# Fitting a nanobody to a gamma-glutamylcyclotransferase family protein

The chemical problem at this site is that charged and greasy side chains share one largely helical surface. Lysines and glutamates sit among leucines and valines, and a binder has to cover nonpolar atoms without stripping water from charges it cannot pair.

The target is a gamma-glutamylcyclotransferase family protein from Rhodobacterales, possibly just one domain of it. Every structure and outcome here is a computational prediction, with no assay behind it.

Target sequence: MTIKYFAYGSNMLEGRLRQRCPSARVLAVSQLKGWALSMHKRSKDGSGKATIAPSSEPSTSVFGVLYEIDSDDLDPLDRAEGHGRGYNRVSIKVAMASSGETVTAITYLAEEGAIDSSLYPYNWYVKLIVAGAKEHALPHGYIEQLSCIHAKADPVLARPSRRQALALLKEWENR

Starting nanobody: QVQLVESGGGLVQPGRSLRLSCAASGYNIEIASSAWYRQAPGKQRELVASISVLDKIKYADSVKGRFTISRDNGKNTVYLQMNSLKPEDTAVYYCNVDKKTYWGQGTQVTVSS

A model of the two together, with the target as the first chain:
């Protein structure tokens, strides 16, 4: 049995997602019209992480990658996405870019109590998001917007998640 | 709108130095690869130097040891320091960001006695 998962953050990079969900495969680039991306979900590491919410600007969109994963990988995905630790798993309808077809997929949204607008993401985290967007050829204008997200240096150079991110980026660059 | 503006080209004698600059706007160069290419009359555009997202640097064999690529993320600017210039370095030099995605208009470098 398989489930559809919409990734709009660092899991757009296939290598990152497959470390946690080996069954993952790409179905399509997809879009949420009338939604906006922010980096305001509080992380234990002192940074902001990606979330999405409906936008007051109707022309705003979030682009992402629609994956198909085996249901056996749902628990690993929930754990990696912080389900119950500031993110909720929800169902949403996304439009596939190639066909315009609307499909229902799961995604993860920050809980209201986990949002802190004073936070910035670490630059290694933004690099993962941009790499995933480039890997799947999301619209150029969207990639340009992602590139300009204000990020900060991670003060902990030996942080395991930072080291893992840099290794994934190195593999992505060499392909 | 992404814009790349090159500067620092000119006419110089062999053995002299020039420093090329490429100022980017509308795109953060810290999250992309940057490169310098050159094109001499009648030849194809060739890679001169590149610097990856992770700061891995490559040089063409013909410039190794003489040219240095660098970037200043705070100024969103990529540099090419060109030392010991030779007549065969004469070309239009192009700034490139994001693996051939964005290009500057080019700056002429002429090395002549």
């Amino acid at each position: 049995m398989t489930i559809k998962y919409f990734a709009y953050g660092s899991n757009m990079l296939e290598g990152r997602l497959r470390q946690r969900c080996p069954s993952a495969r790409v179905l399509a680039v997809s879009q949420l019209k009338g939604w906006a991306l922010s980096m305001h979900k509080r992380s234990k590491d002192g940074s902001g992480k990606a979330t999405i919410a409906p936008s007051s600007e109707p022309s705003t969109s979030v682009f992402g990658v629609l994956y198909e994963i085996d249901s056996d990988d749902l628990d690993p995905l929930d754990r990696a996405e912080g389900h119950g630790r500031g993110y909720n798993r929800v169902s949403i309808k996304v439009a596939m870019a190639s066909s315009g077809e609307t499909v229902t997929a799961i995604t993860y949204l920050a809980e209201e109590g986990a949002i802190d607008s004073s936070l910035y993401p670490y630059n290694w985290y933004v690099k993962l998001i941009v790499a995933g967007a480039k890997e799947h050829a999301l619209p150029h204008g969207y990639i340009e917007q992602l590139s300009c997200i204000h990020a900060k240096a991670d003060p902990v150079l030996a942080r395991p998640s930072r080291r893992q991110a840099l290794a994934l980026l190195k593999e992505w660059e060499n392909r | 709108q992404v814009q790349l503006v090159e500067s620092g080209g000119g006419l110089v004698q062999p053995g002299r130095s020039l420093r090329l600059s490429c100022a980017a706007s509308g795109y953060n160069i810290e999250i992309a690869s940057s490169a310098w290419y050159r094109q001499a009359p009648g030849k194809q555009r060739e890679l001169v130097a590149s610097i990856s997202v992770l700061d891995k640097i490559k040089y063409a064999d013909s410039v190794k040891g003489r040219f240095t690529i660098s970037r200043d993320n705070g100024k969103n600017t990529v540099y090419l320091q060109m030392n010991s210039l030779k007549p065969e370095d004469t070309a239009v030099y192009y700034c490139n960001v994001d693996k051939k995605t964005y290009w500057g208009q080019g700056t002429q470098v002429t090395v002549s006695s």

Numbering is sequential along each chain and follows no antibody scheme. Each trial alters the nanobody and is compared with the current lead, initially the starting design.

## CDR1 and its polar surroundings

Trial 1 combines Glu30 to Gln in CDR1 with Asp98 to Tyr in CDR3. Glu30 hydrogen-bonds to the target's Asn123, and Asp98 forms a salt bridge with its Lys134. With both in place, predicted binding falls sharply. The variant has no reliable placement on the target, so its contacts are unknown. Removing the charge that pairs with Lys134 is a plausible cause, but the substitutions cannot be separated.

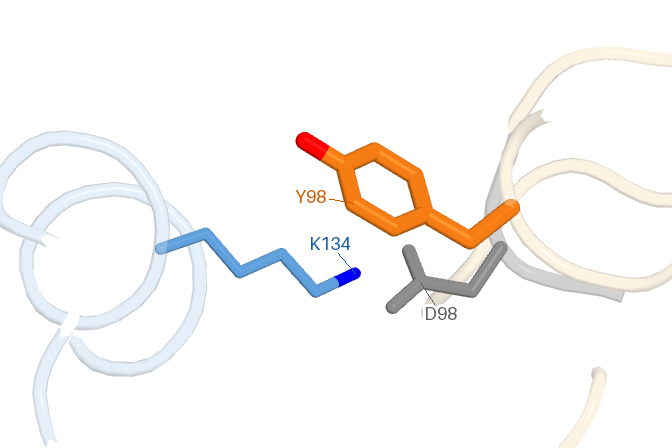
Asp98 to Tyr near Lys134, overlaid on the earlier design's pose, with the old side chain gray, the new one orange and target residues blue. These views use one predicted model apiece and draw its polar contacts as dashes; the description keeps to bonds found in a majority of the models.

In trial 2, the binder is changed by Glu30 to Asp and Val53 to Asp. Glu30 has its bond to Asn123, while Val53, in CDR2, rests against the target's Lys127 and makes a backbone hydrogen bond with its Glu173. What follows is a large predicted impairment, with no dependable pose. The shorter Asp30 may miss its partner, and Asp53 may be repelled by Glu173.

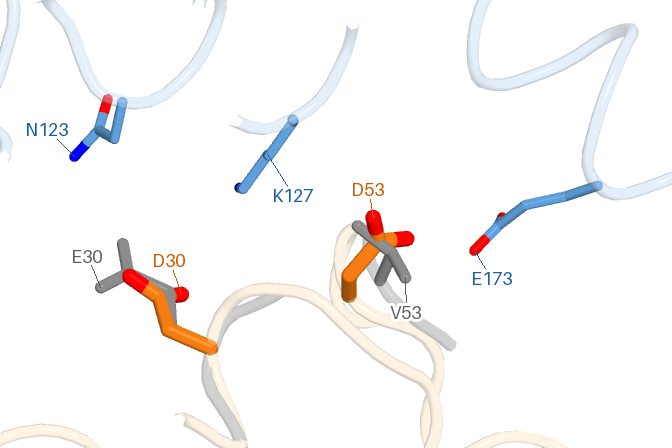
Glu30 to Asp and Val53 to Asp, overlaid on the earlier pose, with Asn123, Lys127 and Glu173.

Trial 3 makes a single substitution, Gly26 to Gln, where CDR1 grazes the target's Glu144 and Cys148. What we see is much looser predicted binding and an uncertain complex. Such faint contacts do not explain the loss. Glycine allows backbone angles that other residues resist, so the loop's shape may depend on it.

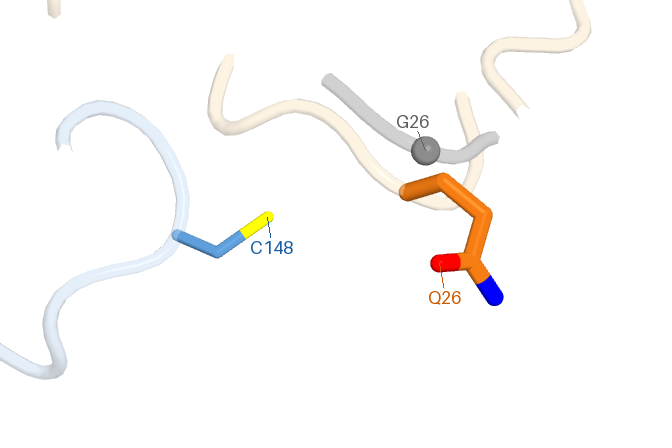
Gly26 to Gln beside the target's Cys148.

Trial 4 is Asn28 to Pro, at a residue that only brushes the target's Ser147. Against the current lead, predicted binding is far worse, and the binder finds no settled position. Proline restricts the backbone and lacks an amide hydrogen, either of which could disturb how CDR1 meets the target.

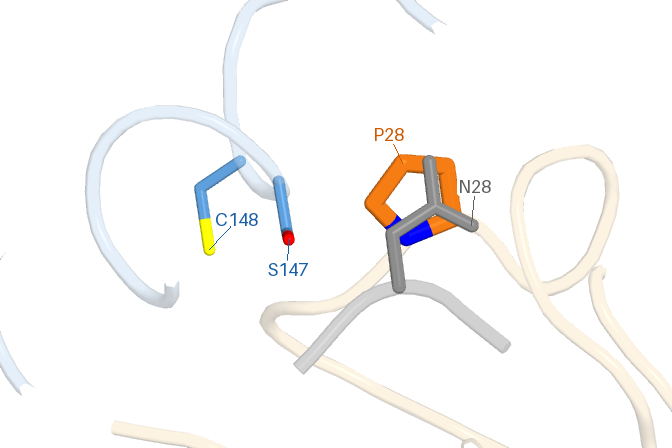
Asn28 to Pro, with the target's Ser147 and Cys148.

## CDR2 opposite Glu173

Trial 5 is Ser52 to Thr, replacing a residue that hydrogen-bonds to the target's Glu173. Our calculations indicate that it is roughly neutral toward complex formation. Thr52 makes only glancing contact with Glu173, which suggests that the original bond contributes little. The current lead keeps serine.

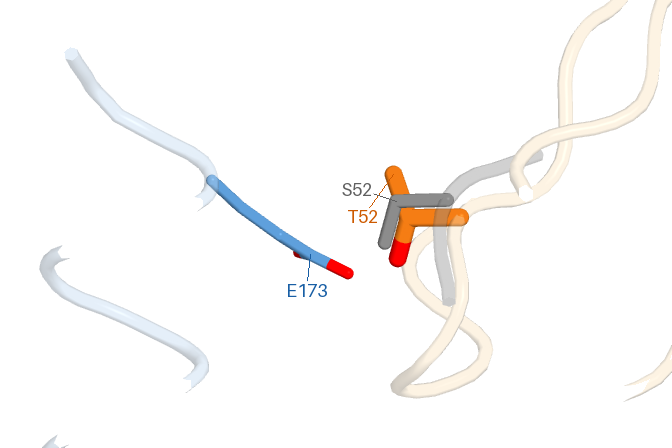
Ser52 to Thr next to the target's Glu173.

Trial 6 pairs Asn28 to Ser with Val53 to Gly, shrinking the residues that touch the target's Ser147 and Lys127, respectively. With these in place, modelled binding drops steeply, and no trustworthy pose emerges. Glycine removes the nonpolar side chain at 53 and loosens the loop, though losing the Asn28 amide could matter too.

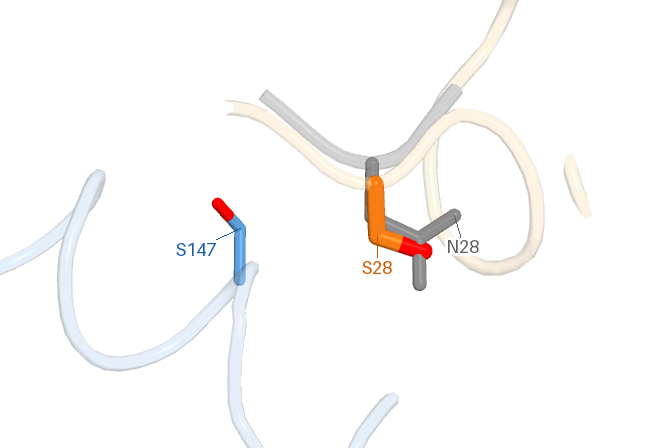
Asn28 to Ser beside the target's Ser147.

Trial 7 changes the binder by Val53 to Lys and Lys56 to Ser. Val53 lies against the target's Lys127, whereas Lys56 has no consistent partner. The predicted result is severe impairment, with the binding geometry unresolved. A positive charge beside Lys127 is the likelier culprit, although Ser56 is not tested alone.

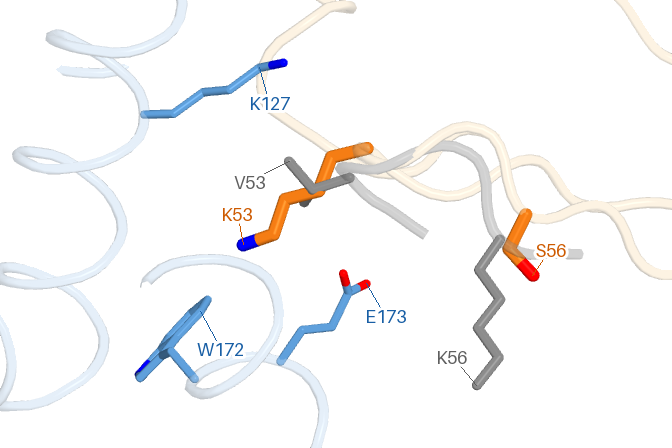
Val53 to Lys and Lys56 to Ser, with the target's Lys127, Trp172 and Glu173.

Trial 8 introduces Ser52 to Thr together with Lys99 to Glu in CDR3. Ser52 bonds to the target's Glu173, and Lys99 just reaches the same residue. We see far weaker predicted binding and no credible pose. Since Thr52 alone is tolerated, suspicion falls on Glu99, which would bring a negative charge toward Glu173.

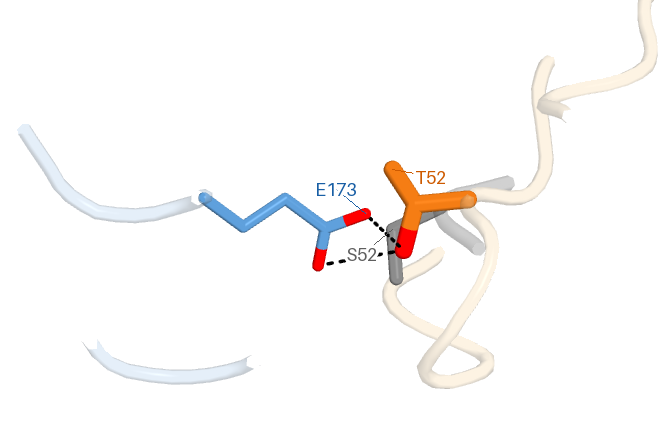
Ser52 to Thr, with the target's Glu173.

## The tyrosines near Glu144

Trial 9 removes two hydroxyls through Tyr27 to Phe and Tyr102 to Phe. Tyr27 hydrogen-bonds to the target's Lys134 and leans on its Glu144 and Ser147, while Tyr102 both touches and hydrogen-bonds to Glu144. The pair is predicted to bind far worse than the current lead and cannot be placed with confidence. The starting design probably relies on at least one of these hydroxyls to engage the charged surface.

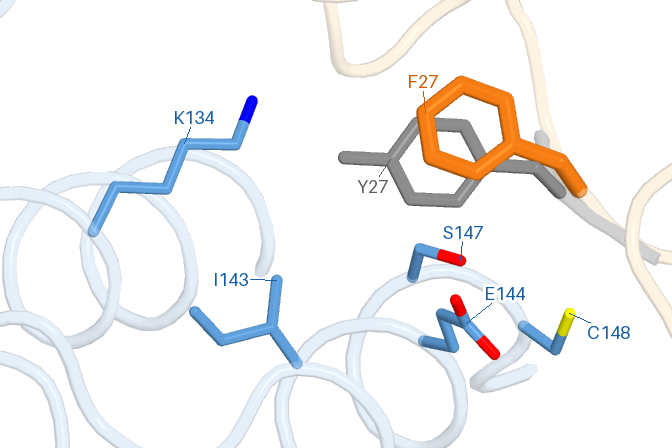
Tyr27 to Phe, overlaid on the earlier pose, with the target's Lys134, Ile143, Glu144, Ser147 and Cys148.

## CDR1 and CDR2 across the helical face

Trial 10 combines Ile29 to Val with Val53 to Ile. Ile29 has no lasting target contact, and Val53 meets the target's Lys127 and Glu173. Our calculations indicate that the pair favors complex formation, so it becomes the current lead.

Val29 stays off the target. Ile53 makes backbone hydrogen bonds with Lys127 and Glu173 and nestles against Leu169, Trp172 and Glu173. Elsewhere, the binder's Tyr102 gains a bond to the target's His140, and Tyr27 loses its packing against Glu144. Better filling of a nonpolar patch is the likely benefit, though Val29 could help by shaping CDR1.

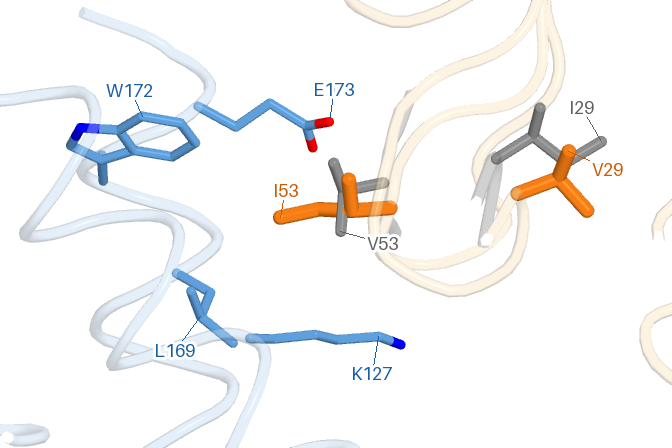
Val53 to Ile and Ile29 to Val, with the target's Lys127, Leu169, Trp172 and Glu173.

Trial 11 makes Ile53 to Leu and Leu54 to Ser. Ile53 occupies the patch just described, and Leu54 lies against the target's Leu169 and Lys170. With both in place, predicted binding rises greatly, and both carry into the current lead.

Leu53 retains the contacts of isoleucine and adds packing against Lys127, while Ser54 touches Leu166 and Lys170. The binder's Asp55, itself unchanged, now forms salt bridges with the target's Lys127 and Arg162. Ile31 trades contact with Val130 for Asn123, and Tyr102 loses its His140 bond. The pair may let CDR2 reseat so that Asp55 reaches the basic residues.

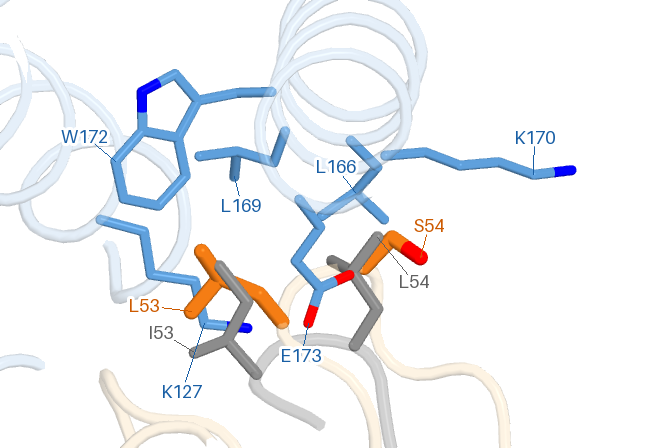
Ile53 to Leu and Leu54 to Ser, with the target's Lys127, Leu166, Leu169, Lys170, Trp172 and Glu173.

In trial 12, the binder is changed only by Glu30 to Asn, at a residue that contacts and hydrogen-bonds to the target's Asn123. Predicted binding is enhanced, and Asn30 joins the current lead.

Asn30 merely skims Asn123 and Lys127. The binder's framework residue Asn73 now bonds to Asn123, while Tyr27 loses its bond to Lys134. A shorter, neutral side chain may leave room for the framework to engage. Gln30 and Asp30 appear only alongside other substitutions, so they cannot tell us whether size or charge matters more.

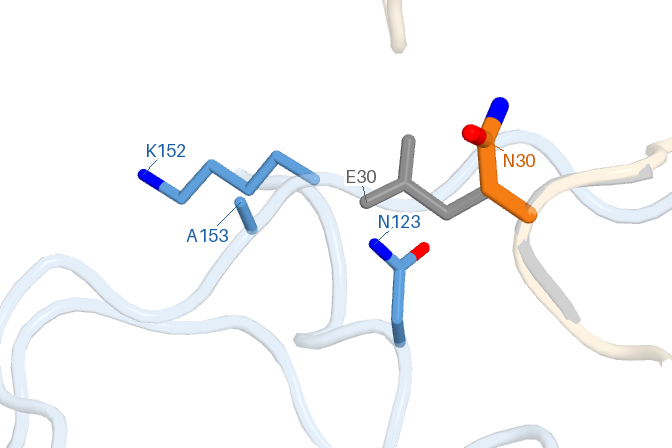
Glu30 to Asn, with the target's Asn123, Lys152 and Ala153.

Trial 13 introduces Gly26 to Leu and Ser54 to Leu. Gly26 is in faint contact with the target's Cys148, and Ser54 sits against its Lys170. What we see is much looser predicted binding.

Leu26 grazes Glu144, Ser147 and Cys148, and Leu54 touches Leu169 and Lys170. The binder's Val2 and Tyr27 regain contact with Glu144, and Tyr27 bonds to Lys134 again. However, Asn28 loses its hydrogen bonds to the backbone of the target's Ser147 and Ile149, and Ile31 leaves Asn123. The binder seems to slip back toward its starting position.

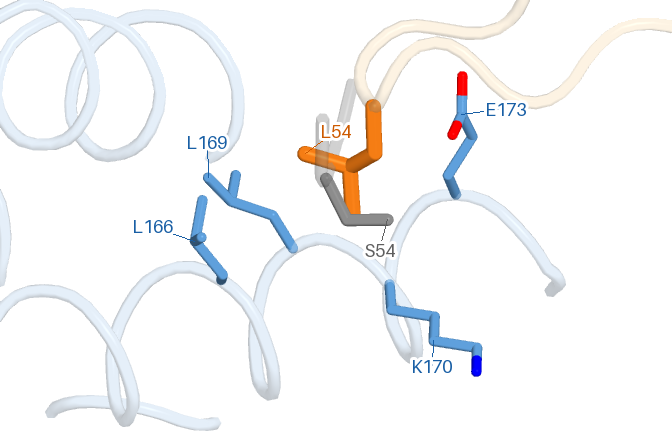
Ser54 to Leu, with the target's Leu166, Leu169, Lys170 and Glu173.

Trial 14 takes Ser54 to Leu alone, again replacing the serine beside the target's Lys170. Relative to the current lead, predicted binding is far worse. Leu54 adds contact with Leu169, and the same distant gains and losses recur, so Leu26 is not needed to produce them. The bulkier residue probably shifts the whole binder, buying local packing at the cost of CDR1's hydrogen bonds to the target backbone.

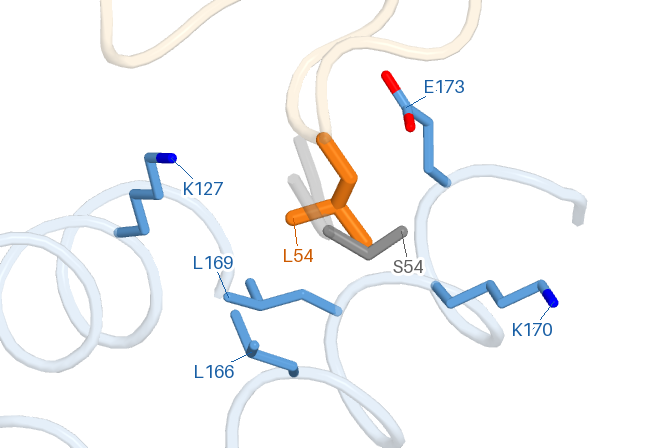
Ser54 to Leu, with the target's Lys127, Leu166, Leu169, Lys170 and Glu173.

Trial 15 combines Ile31 to Tyr with Asp55 to Tyr. Ile31 fits against the target's Asn123, Val126 and Ser147, while Asp55 pairs with Lys127 and Arg162 and touches Leu166. Our calculations indicate that the pair strongly disfavors complex formation.

Tyr31 hydrogen-bonds to Asn123, makes a backbone bond with Lys134, and contacts Val126, Lys127, Val130 and Ser147. Tyr55 keeps the Leu166 contact but offers Lys127 only a hydrogen bond. The binder's Tyr27 and Ser52 gain hydrogen bonds, yet Asn28 loses its bond to Ile149, and Asn73 its bonds to Asn123 and Ala151. The missing salt bridges, displacement by the larger ring at 31, or both could be responsible.

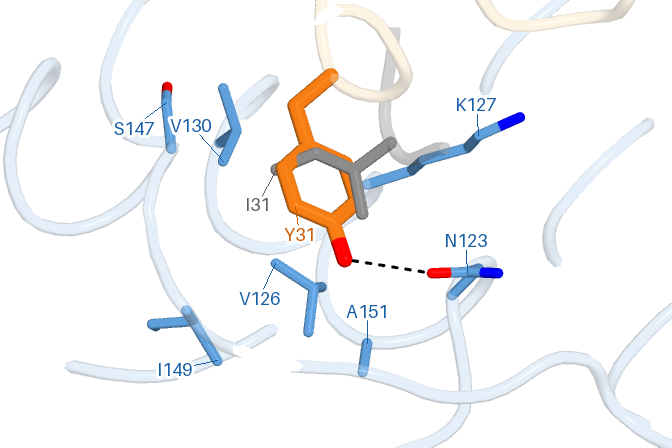
Ile31 to Tyr, with the target's Asn123, Val126, Lys127, Val130, Ser147, Ile149 and Ala151.

## What the target asks of a binder

The best design overall comes from trial 12. It carries Ile29 to Val, Glu30 to Asn, Val53 to Leu and Leu54 to Ser, and is predicted to bind far better than the start, with a confidently modelled interface.

Final nanobody: QVQLVESGGGLVQPGRSLRLSCAASGYNVNIASSAWYRQAPGKQRELVASISLSDKIKYADSVKGRFTISRDNGKNTVYLQMNSLKPEDTAVYYCNVDKKTYWGQGTQVTVSS

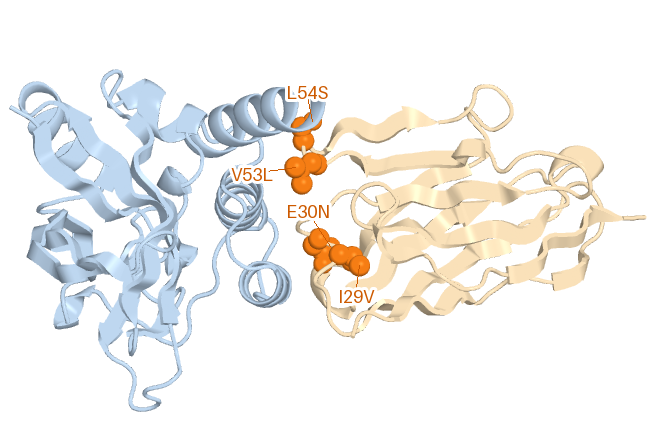
The final complex, with the target pale blue, the binder pale orange and side chains that differ from the start as orange spheres.

In CDR2, the predictions favor a branched nonpolar residue at 53 against the target's Leu169 and Trp172, a small serine at 54, and an acid at 55 facing Lys127 and Arg162. In CDR1, they favor keeping Gly26 and Tyr27, Asn28 bonded to the target backbone, Asn30 beside Asn123, and Ile31 against Val126. Framework Asn73 bonds to Asn123 and Ala151, while in CDR3 Asp98 pairs with Lys134 and Lys99 bonds to the backbone of Glu173.

The clearest things to avoid are glutamine at 26, proline at 28 and, in the final design, leucine at 54. Paired substitutions also warn, less conclusively, against charge or glycine at 53, an acid at 99, removing the acids at 55 or 98, and dropping both hydroxyls at 27 and 102. Above all, the predictions favor side chains that let CDR1 and CDR2 settle together, even at the expense of a local contact.